Designing a nanobody against an archaeal ACT domain-containing protein

The target is an ACT domain-containing protein from Archaea: MKTVTIVTEDRVGLLADVSGILGDNRINISSISAEAHGKTSVLNIVTDNPAKAKAVLKKAGYDVSDFEMVVVRLKNKAGELARFTRELAENGVDIRNAYQFPADRGEAVFGFETSNVPKAKKVVASFS

The starting nanobody, numbered sequentially rather than by an antibody scheme, is: EVQLVESGGGLVQAGGSLRLSCVASGITVSIYLMAWYRQPPGNERDWVATILRGFIIYADSVKGRFTVSRDNAKNTLYLQMNSLEPEDTATYYCWDDRTDIWGQGTLVTVSS

Predicted structure:
Amino acid sequence: MKTVTIVTEDRVGLLADVSGILGDNRINISSISAEAHGKTSVLNIVTDNPAKAKAVLKKAGYDVSDFEMVVVRLKNKAGELARFTRELAENGVDIRNAYQFPADRGEAVFGFETSNVPKAKKVVASFS
Amino acid sequence: EVQLVESGGGLVQAGGSLRLSCVASGITVSIYLMAWYRQPPGNERDWVATILRGFIIYADSVKGRFTVSRDNAKNTLYLQMNSLEPEDTATYYCWDDRTDIWGQGTLVTVSS
């Protein structure tokens, strides 16, 4: 699963403009984070069509990249997220962003933007 | 403990060049959002440029003249400033978003 990321100068109406472009192109947003970092805005967008989203946003003049998000399915029990994120830390994997997605009863599904995707995937594969 | 130390400022004639350095300790420059800001004498702090992973963005006033780079082995962020103008006169700061820590600044003076 990939996120579409925009990094640009912060301004009023940025999210409205970006979401409008995606809506005009019939691209659904599953999840979004919009963060201001001083004068910089970072938008992370999870969508049903990341390739098209990247293309239309680049055409609109945004500096856009997609990044692979590491997805993990956890039991929906107290302590499971803490146990998983500790395993990431023990393997030197830093988490930049975390997203929770809709999941079936008894499950919790998380996506992570990490400092090391290959190593994070290895941790996911070995996590039980 | 996070610390940022800028250096490389000085007096330069218009049209000249300077390279600023920001040496970081307590954070890793390659992972987090970092930025250069500047504060002209008697004015508010202005954004200059931001680096986040593979993204580098610039304020319109410096595009094409300034370049941000980093050296991960030295944990250092750089600002290469070319074609300097008197309007670029300011104290330049690096900033780490995660900790909201600023360096002490380095003064750049561009004479006409």

All structures and effects on binding described here are a prediction model's best estimates, and none has been measured.

The first design carries p.Thr50Leu in the nanobody's CDR2 and ranks worse than its parent, the starting sequence. Thr50 rests against target Thr40 and hydrogen bonds to it, whereas the mutant cannot be placed reliably on the target. Leucine is larger and has no hydroxyl, so it probably fits this polar spot poorly. The parent stays.

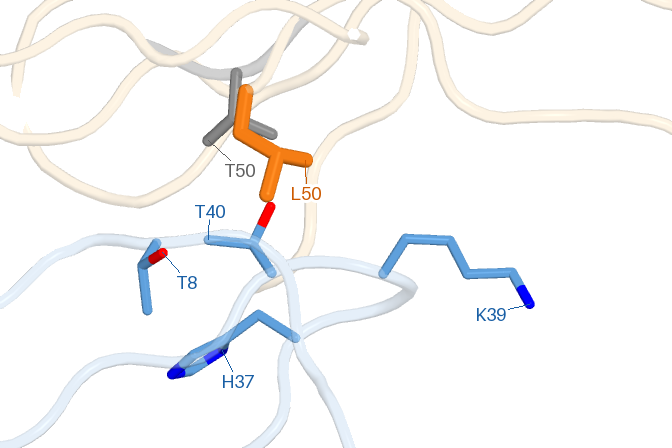
The p.Thr50Leu mutation is overlaid on the parent's pose near target Thr8, His37, Lys39 and Thr40, with the old side chain gray, the new one orange and target residues blue. In every panel, a dashed line is a polar contact in that particular model; the description keeps to bonds found in a majority of the models.

Combining p.Tyr32Ser, p.Arg53Pro, p.Ile57Asn and p.Asp97Leu is predicted to diminish binding. In the parent, Tyr32 in CDR1 hydrogen bonds to target Asp94, and Asp97 in CDR3 to target His37. In CDR2, Arg53 lies against target Phe67 and Arg96, and Ile57 against target Val7, Thr8 and Thr40. The mutant has no dependable pose, and no single mutation can be blamed. All are dropped.

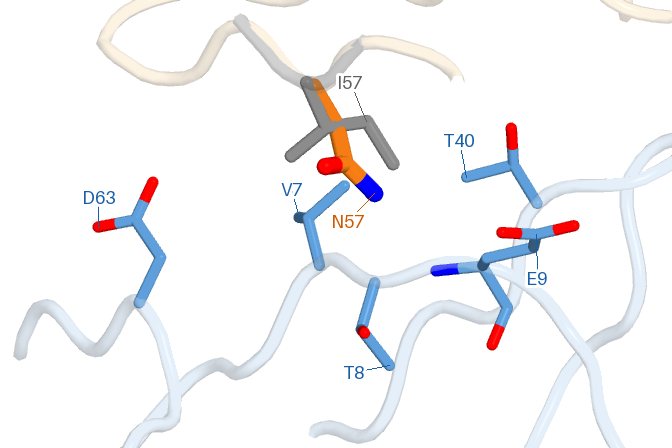
The p.Ile57Asn mutation is overlaid on the parent's pose near target Val7, Thr8, Thr40 and Asp63.

A design with p.Tyr32Arg, p.Leu33Asp, p.Arg53Asp and p.Ile57Phe is disfavored by the calculation and set aside. Opposite charges look attractive on paper, with Arg32 facing target Asp94 and Asp53 facing target Arg96. However, the design also puts a charge where Leu33 meets target His37 and a ring in place of Ile57. Its position on the target is uncertain, so neither charge pair can be confirmed.

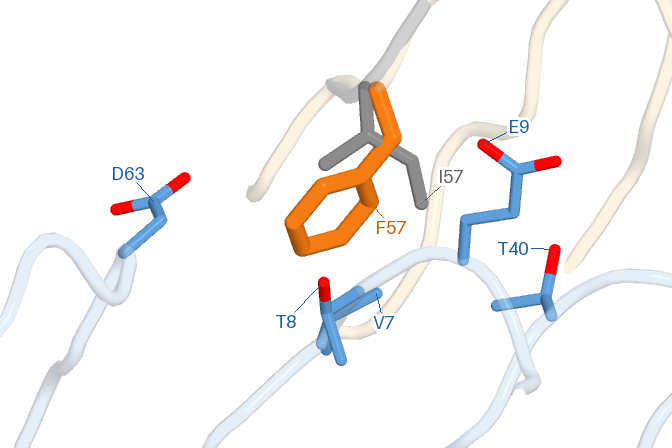
The p.Ile57Phe mutation is overlaid on the parent's pose near target Val7, Thr8, Thr40 and Asp63.

With p.Leu33Val, p.Arg53Ser, p.Ile56Asn and p.Asp97Ile, the nanobody ranks worse, and the parent is kept. Ile56 only grazes target Asp63, but the other mutations shorten side chains that reach target His37 and Phe67 and remove the group that hydrogen bonds to that histidine. These losses together may explain why no clear binding mode emerges.

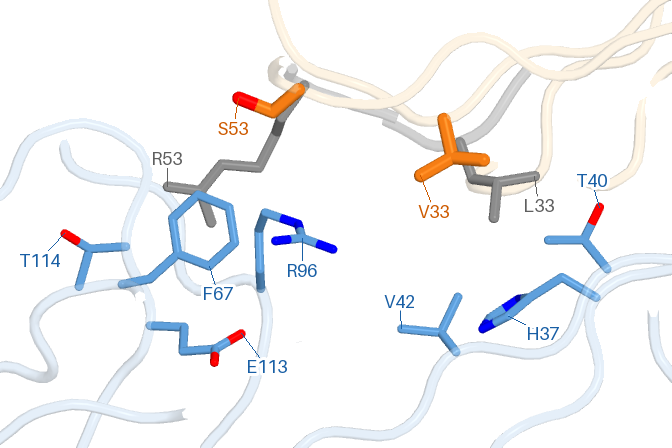
The p.Arg53Ser and p.Leu33Val mutations are overlaid on the parent's pose near target His37, Phe67, Arg96 and Glu113.

On its own, p.Asp97Ser is predicted to make the nanobody bind more weakly. The parent's hydrogen bond to target His37 gives way to an unresolved pose. Serine can form hydrogen bonds, but it is shorter and uncharged, which suggests that aspartate's reach or charge matters. Asp97 stays.

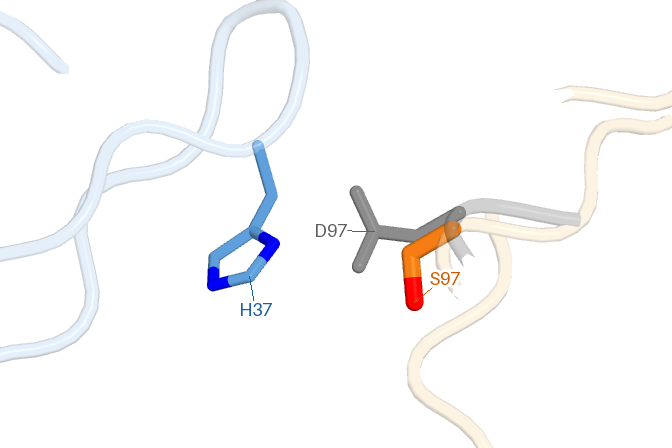
The p.Asp97Ser mutation is overlaid on the parent's pose beside target His37.

The next design joins p.Ile31Val, p.Tyr32Trp, p.Leu52Gln and p.Asp97Ser, and it ranks worse. It alters Ile31's contact with target Ser115 and Leu52's with target Val42 and Arg96, along with both hydrogen bonds to target Asp94 and His37. No trustworthy pose results. Since Ser97 is already unfavorable alone, this says little about the other mutations, and none is kept.

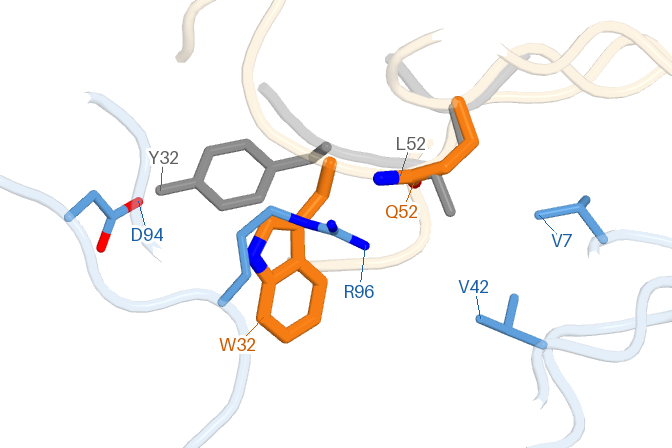
The p.Leu52Gln and p.Tyr32Trp mutations are overlaid on the parent's pose near target Val7, Val42, Asp94 and Arg96.

In CDR1, p.Ile31Thr is predicted to boost binding, and this design becomes the parent. Ile31 leans on target Ser115, while Thr31 gives up that contact and only brushes target Arg96. A small polar residue may suit these polar surroundings, but the contacts do not explain the gain.

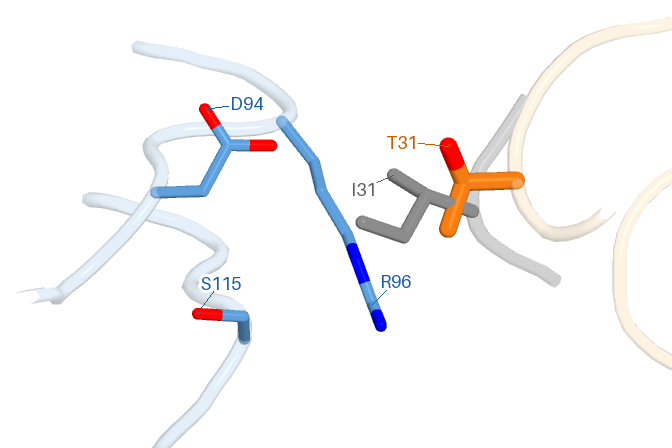
The p.Ile31Thr mutation is shown with target Asp94, Arg96 and Ser115.

Adding p.Thr50Leu, p.Phe55Trp, p.Ile57Phe and p.Asp97Met makes the design rank far worse, with no reliable placement. The parent's Phe55 in CDR2 sits among target Thr5, Val7, Asp63, Val64, Ser65 and Phe67, with Ile57 alongside on target Val7 and Thr8. Enlarging both could crowd this patch, although removing the hydrogen bonding groups at 50 and 97 is an equally plausible cause. The parent is unchanged.

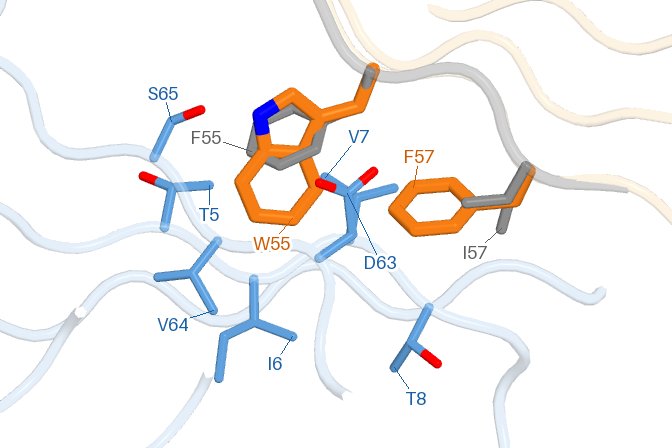
The p.Phe55Trp and p.Ile57Phe mutations are overlaid on the parent's pose near target Thr5, Val7, Thr8 and Asp63.

The CDR2 mutation p.Leu52Asp is favored by the calculation and carried forward. Leu52 makes a nonpolar contact with target Val42, whereas Asp52 forms a salt bridge with target Arg96. A negative charge plausibly helps where that arginine and the nanobody's Arg53 lie close together. The gain comes even though Arg53 loses a salt bridge that it makes with target Glu113 in the parent.

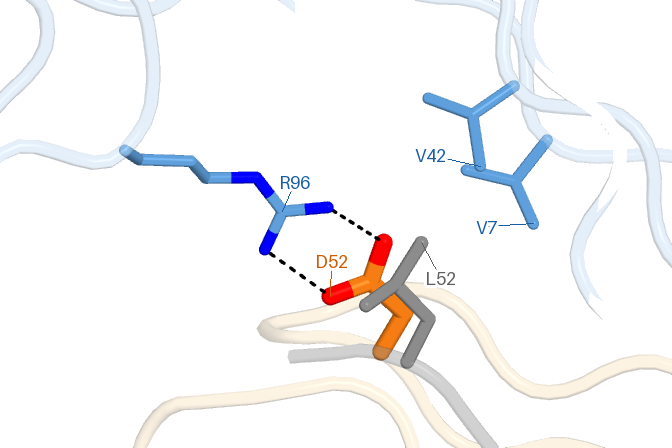
The p.Leu52Asp mutation is shown with target Val7, Val42 and Arg96.

Together, p.Gly54Ser, p.Phe55Ile, p.Ile56Thr and p.Ile57Thr give a design predicted to bind more tightly, which becomes the new parent. Ile55 touches the same target residues as the phenylalanine. Thr57 keeps the contacts with target Val7 and Thr8 and adds a hydrogen bond to target Asp63, as suits a side chain with both a methyl and a hydroxyl. Ser54 and Thr56 make only glancing contacts. Elsewhere, Arg53 regains its salt bridge to target Glu113, while the nanobody's Arg98 loses one to target Asp94. This design alone cannot divide the credit among the mutations.

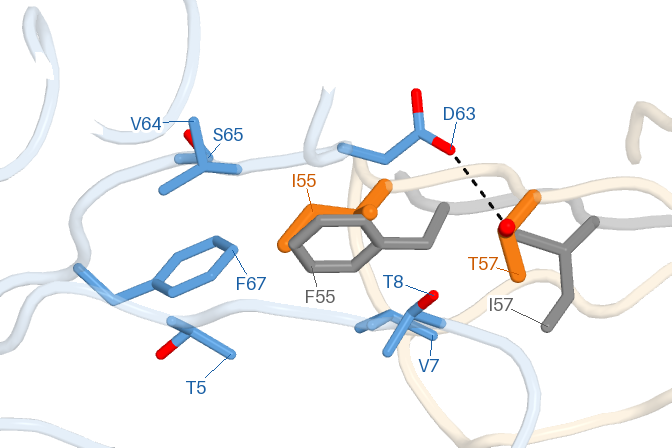
The p.Phe55Ile and p.Ile57Thr mutations are shown with target Thr5, Val7, Thr8, Asp63 and Phe67.

Introducing p.Arg53Phe is predicted to diminish binding sharply, so Arg53 stays. The arginine lies along target Phe67 and Arg96 and pairs with target Glu113. Phenylalanine would relieve the closeness of two positive charges, but it cannot form the salt bridge, and the model finds no convincing pose for it. The bridge may be worth more than the repulsion costs.

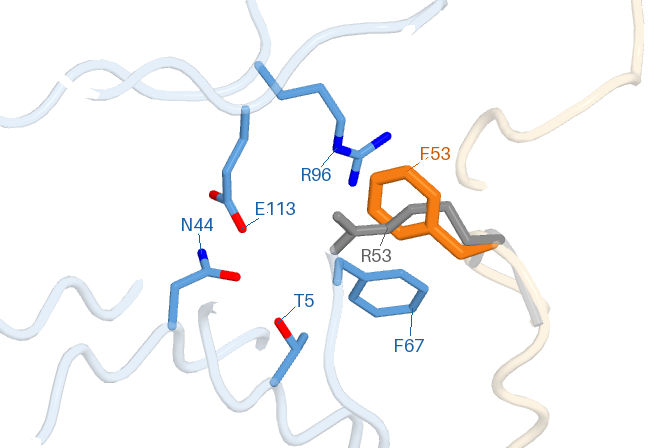
The p.Arg53Phe mutation is overlaid on the parent's pose near target Phe67, Arg96 and Glu113.

The reversion p.Asp52Leu ranks worse and is not kept. In this parent, Asp52 only skims target Val7, Val42 and Arg96, without a steady salt bridge. Leucine sits more firmly on both valines, and Arg98 recovers its bridge to target Asp94, but Thr57 loses contact with target Thr8. Aspartate is thus preferred in both backgrounds, perhaps for its charge in a positive neighborhood more than for one fixed contact.

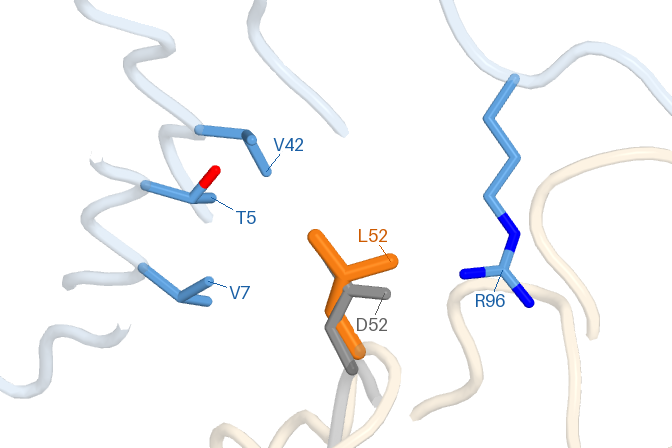
The p.Asp52Leu mutation is shown with target Thr5, Val7, Val42 and Arg96.

With p.Thr57Arg, the nanobody is predicted to bind much more weakly. Thr57 nestles against target Val7 and Thr8 while hydrogen bonding to target Asp63. Arginine could in principle pair with that aspartate, but the pose becomes uncertain, possibly because the side chain is too long for the space. The parent keeps Thr57.

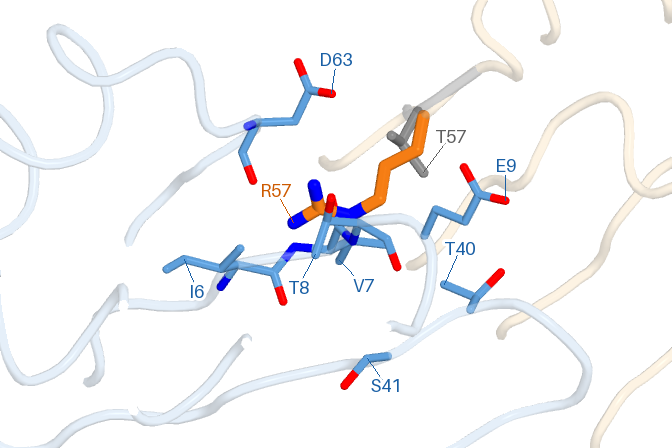
The p.Thr57Arg mutation is overlaid on the parent's pose near target Val7, Thr8, Thr40 and Asp63.

Another reversion, p.Ile55Phe, is strongly disfavored by the calculation. Both side chains touch the same target residues, but with phenylalanine the nearby Thr57 loses its contact and hydrogen bond with target Asp63. The ring may keep the loop from settling. This comparison isolates position 55 and shows that isoleucine matters in the present loop, so it is retained.

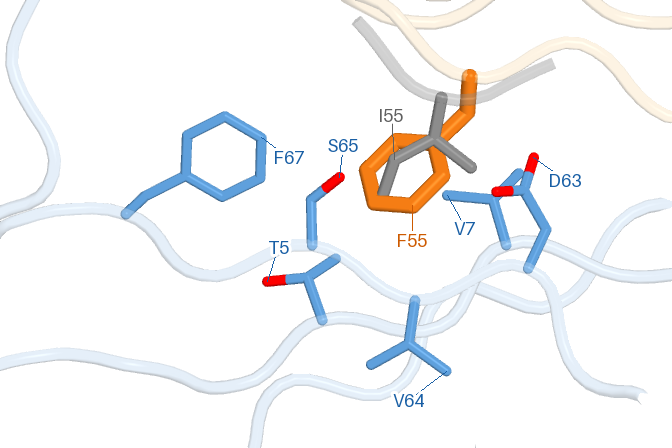
The p.Ile55Phe mutation is shown with target Thr5, Val7, Asp63, Val64, Ser65 and Phe67.

Back in CDR1, p.Leu33Tyr ranks far worse than the parent, which stays. Leu33 rests against target His37, as do Trp95 and Asp97 from CDR3. The tyrosine design has no well-defined pose, and a reasonable guess is that this busy spot lacks room for another ring.

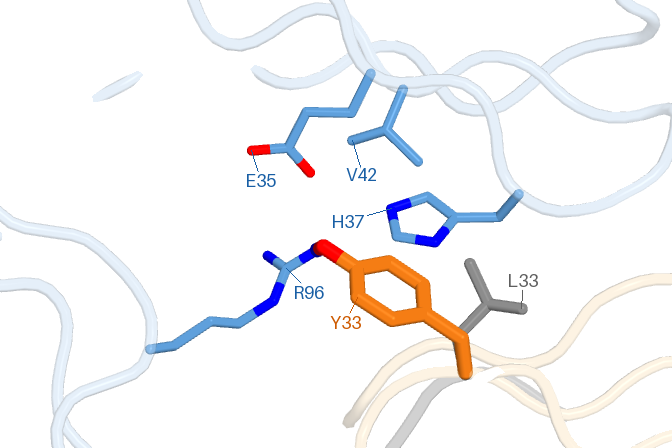
The p.Leu33Tyr mutation is shown with target Glu35, His37, Val42 and Arg96.

The p.Ile55Leu mutation is predicted to diminish binding and is dropped. Leucine reaches the same target residues, Asp52 gains contact with target Val7, and Thr56 gains a backbone hydrogen bond to target Asp63. However, Thr57 again lets go of that aspartate, and Arg53 loses its bridge to target Glu113. Leucine and isoleucine are isomers, so shape seems decisive: branching next to the backbone, which leucine and phenylalanine both lack, may position the loop.

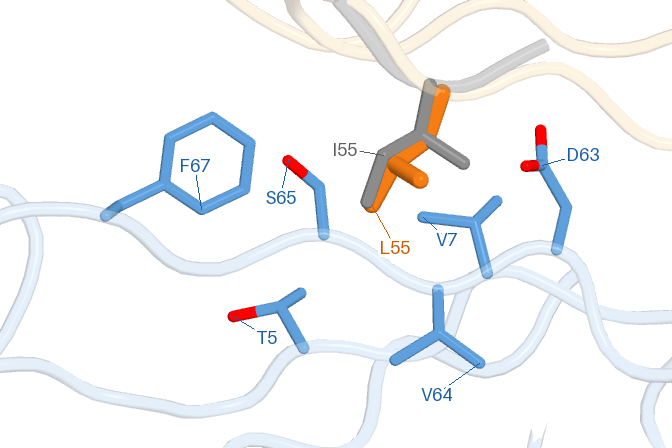
The p.Ile55Leu mutation is shown with target Thr5, Val7, Asp63, Val64, Ser65 and Phe67.

Reversing a charge with p.Arg53Glu makes the design rank far worse, without a credible pose. Glutamate could attract target Arg96, but it would face target Glu113 and sit next to the nanobody's own Asp52. Like the phenylalanine result, this suggests that the long, positive side chain is valuable, and Arg53 remains.

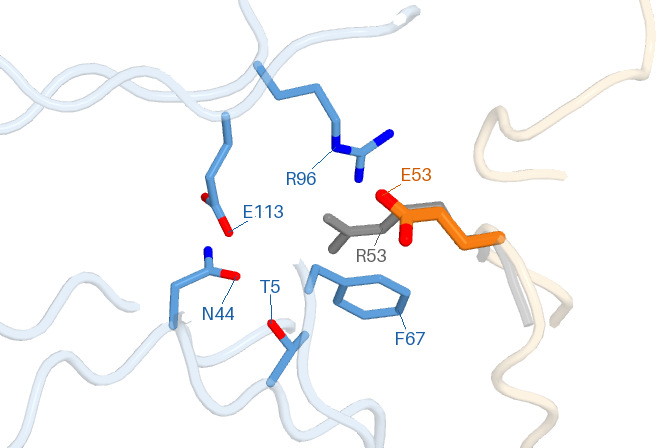
The p.Arg53Glu mutation is overlaid on the parent's pose near target Phe67, Arg96 and Glu113.

A design with p.Ser54Thr ranks about the same as the parent. Either residue only lightly touches target Ser65 and Phe67, so the extra methyl apparently has little to gain or disturb. Ser54 is kept.

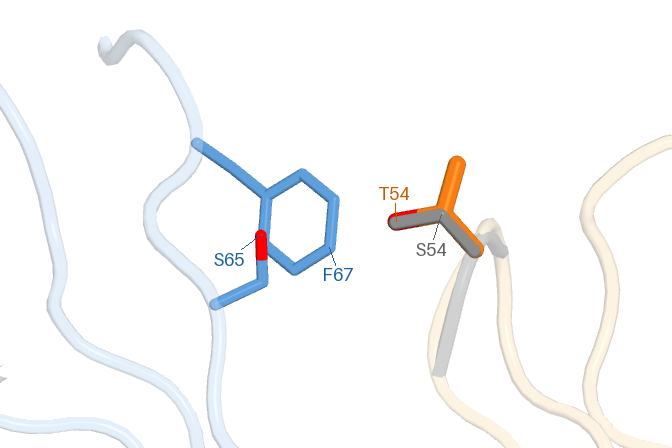
The p.Ser54Thr mutation is shown with target Ser65 and Phe67.

At the same position, p.Ser54Arg is predicted to diminish binding greatly and is rejected. The arginine finds no lasting partner on the target, and the nanobody shifts, breaking Arg53's bridge to target Glu113 and Thr57's contact with target Thr8. Even a peripheral position can apparently unsettle its neighbors when given a large, charged side chain.

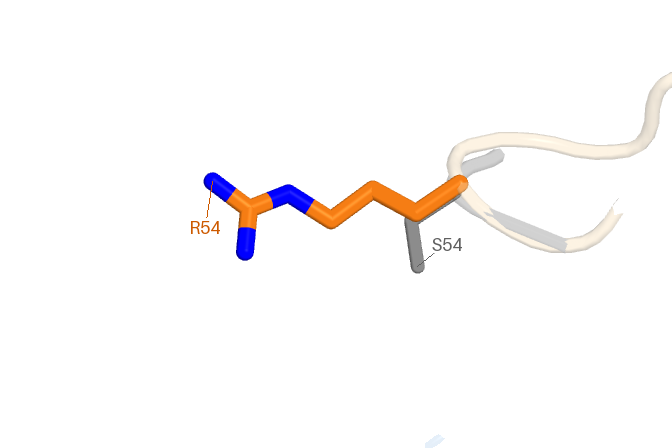
The p.Ser54Arg mutation is shown with the parent overlaid on the new pose, with no target residue close enough to draw.

The best design carries p.Ile31Thr, p.Leu52Asp, p.Gly54Ser, p.Phe55Ile, p.Ile56Thr and p.Ile57Thr. It ranks far better than the start, and its interface is predicted with confidence.

Its sequence is: EVQLVESGGGLVQAGGSLRLSCVASGITVSTYLMAWYRQPPGNERDWVATIDRSITTYADSVKGRFTVSRDNAKNTLYLQMNSLEPEDTATYYCWDDRTDIWGQGTLVTVSS

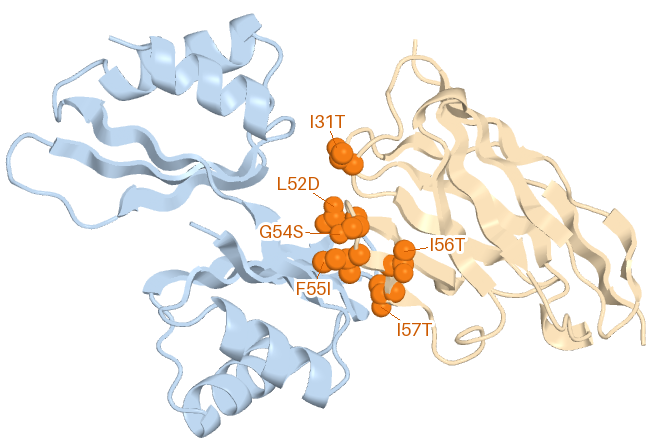
The whole final complex is shown with the target pale blue, the nanobody pale orange and the side chains that differ from the start as orange spheres.

Against this target, the predictions favor a CDR2 of compact side chains around one long arginine. They favor isoleucine at 55 for the patch around target Val7 and Phe67, threonine at 57 to reach target Asp63, and threonine at 50 to hydrogen bond to target Thr40. Arg53 pairs with target Glu113, while aspartate is preferred at 52, near target Arg96. Small polar residues suit 31 and 54.

Leu33, Trp95 and Asp97 surround target His37, with Asp97 supplying a hydrogen bond. Tyr32 hydrogen bonds to target Asp94, and the framework's Tyr37 and Trp47 meet target Lys39, though none of these three is tested alone. The predictions disfavor rings at 33, 53 and 55, arginine at 54 or 57, glutamate at 53, leucine at 50, 52 or 55, and serine at 97. Overall, they favor side chains that preserve their neighbors' polar contacts over those that simply add bulk.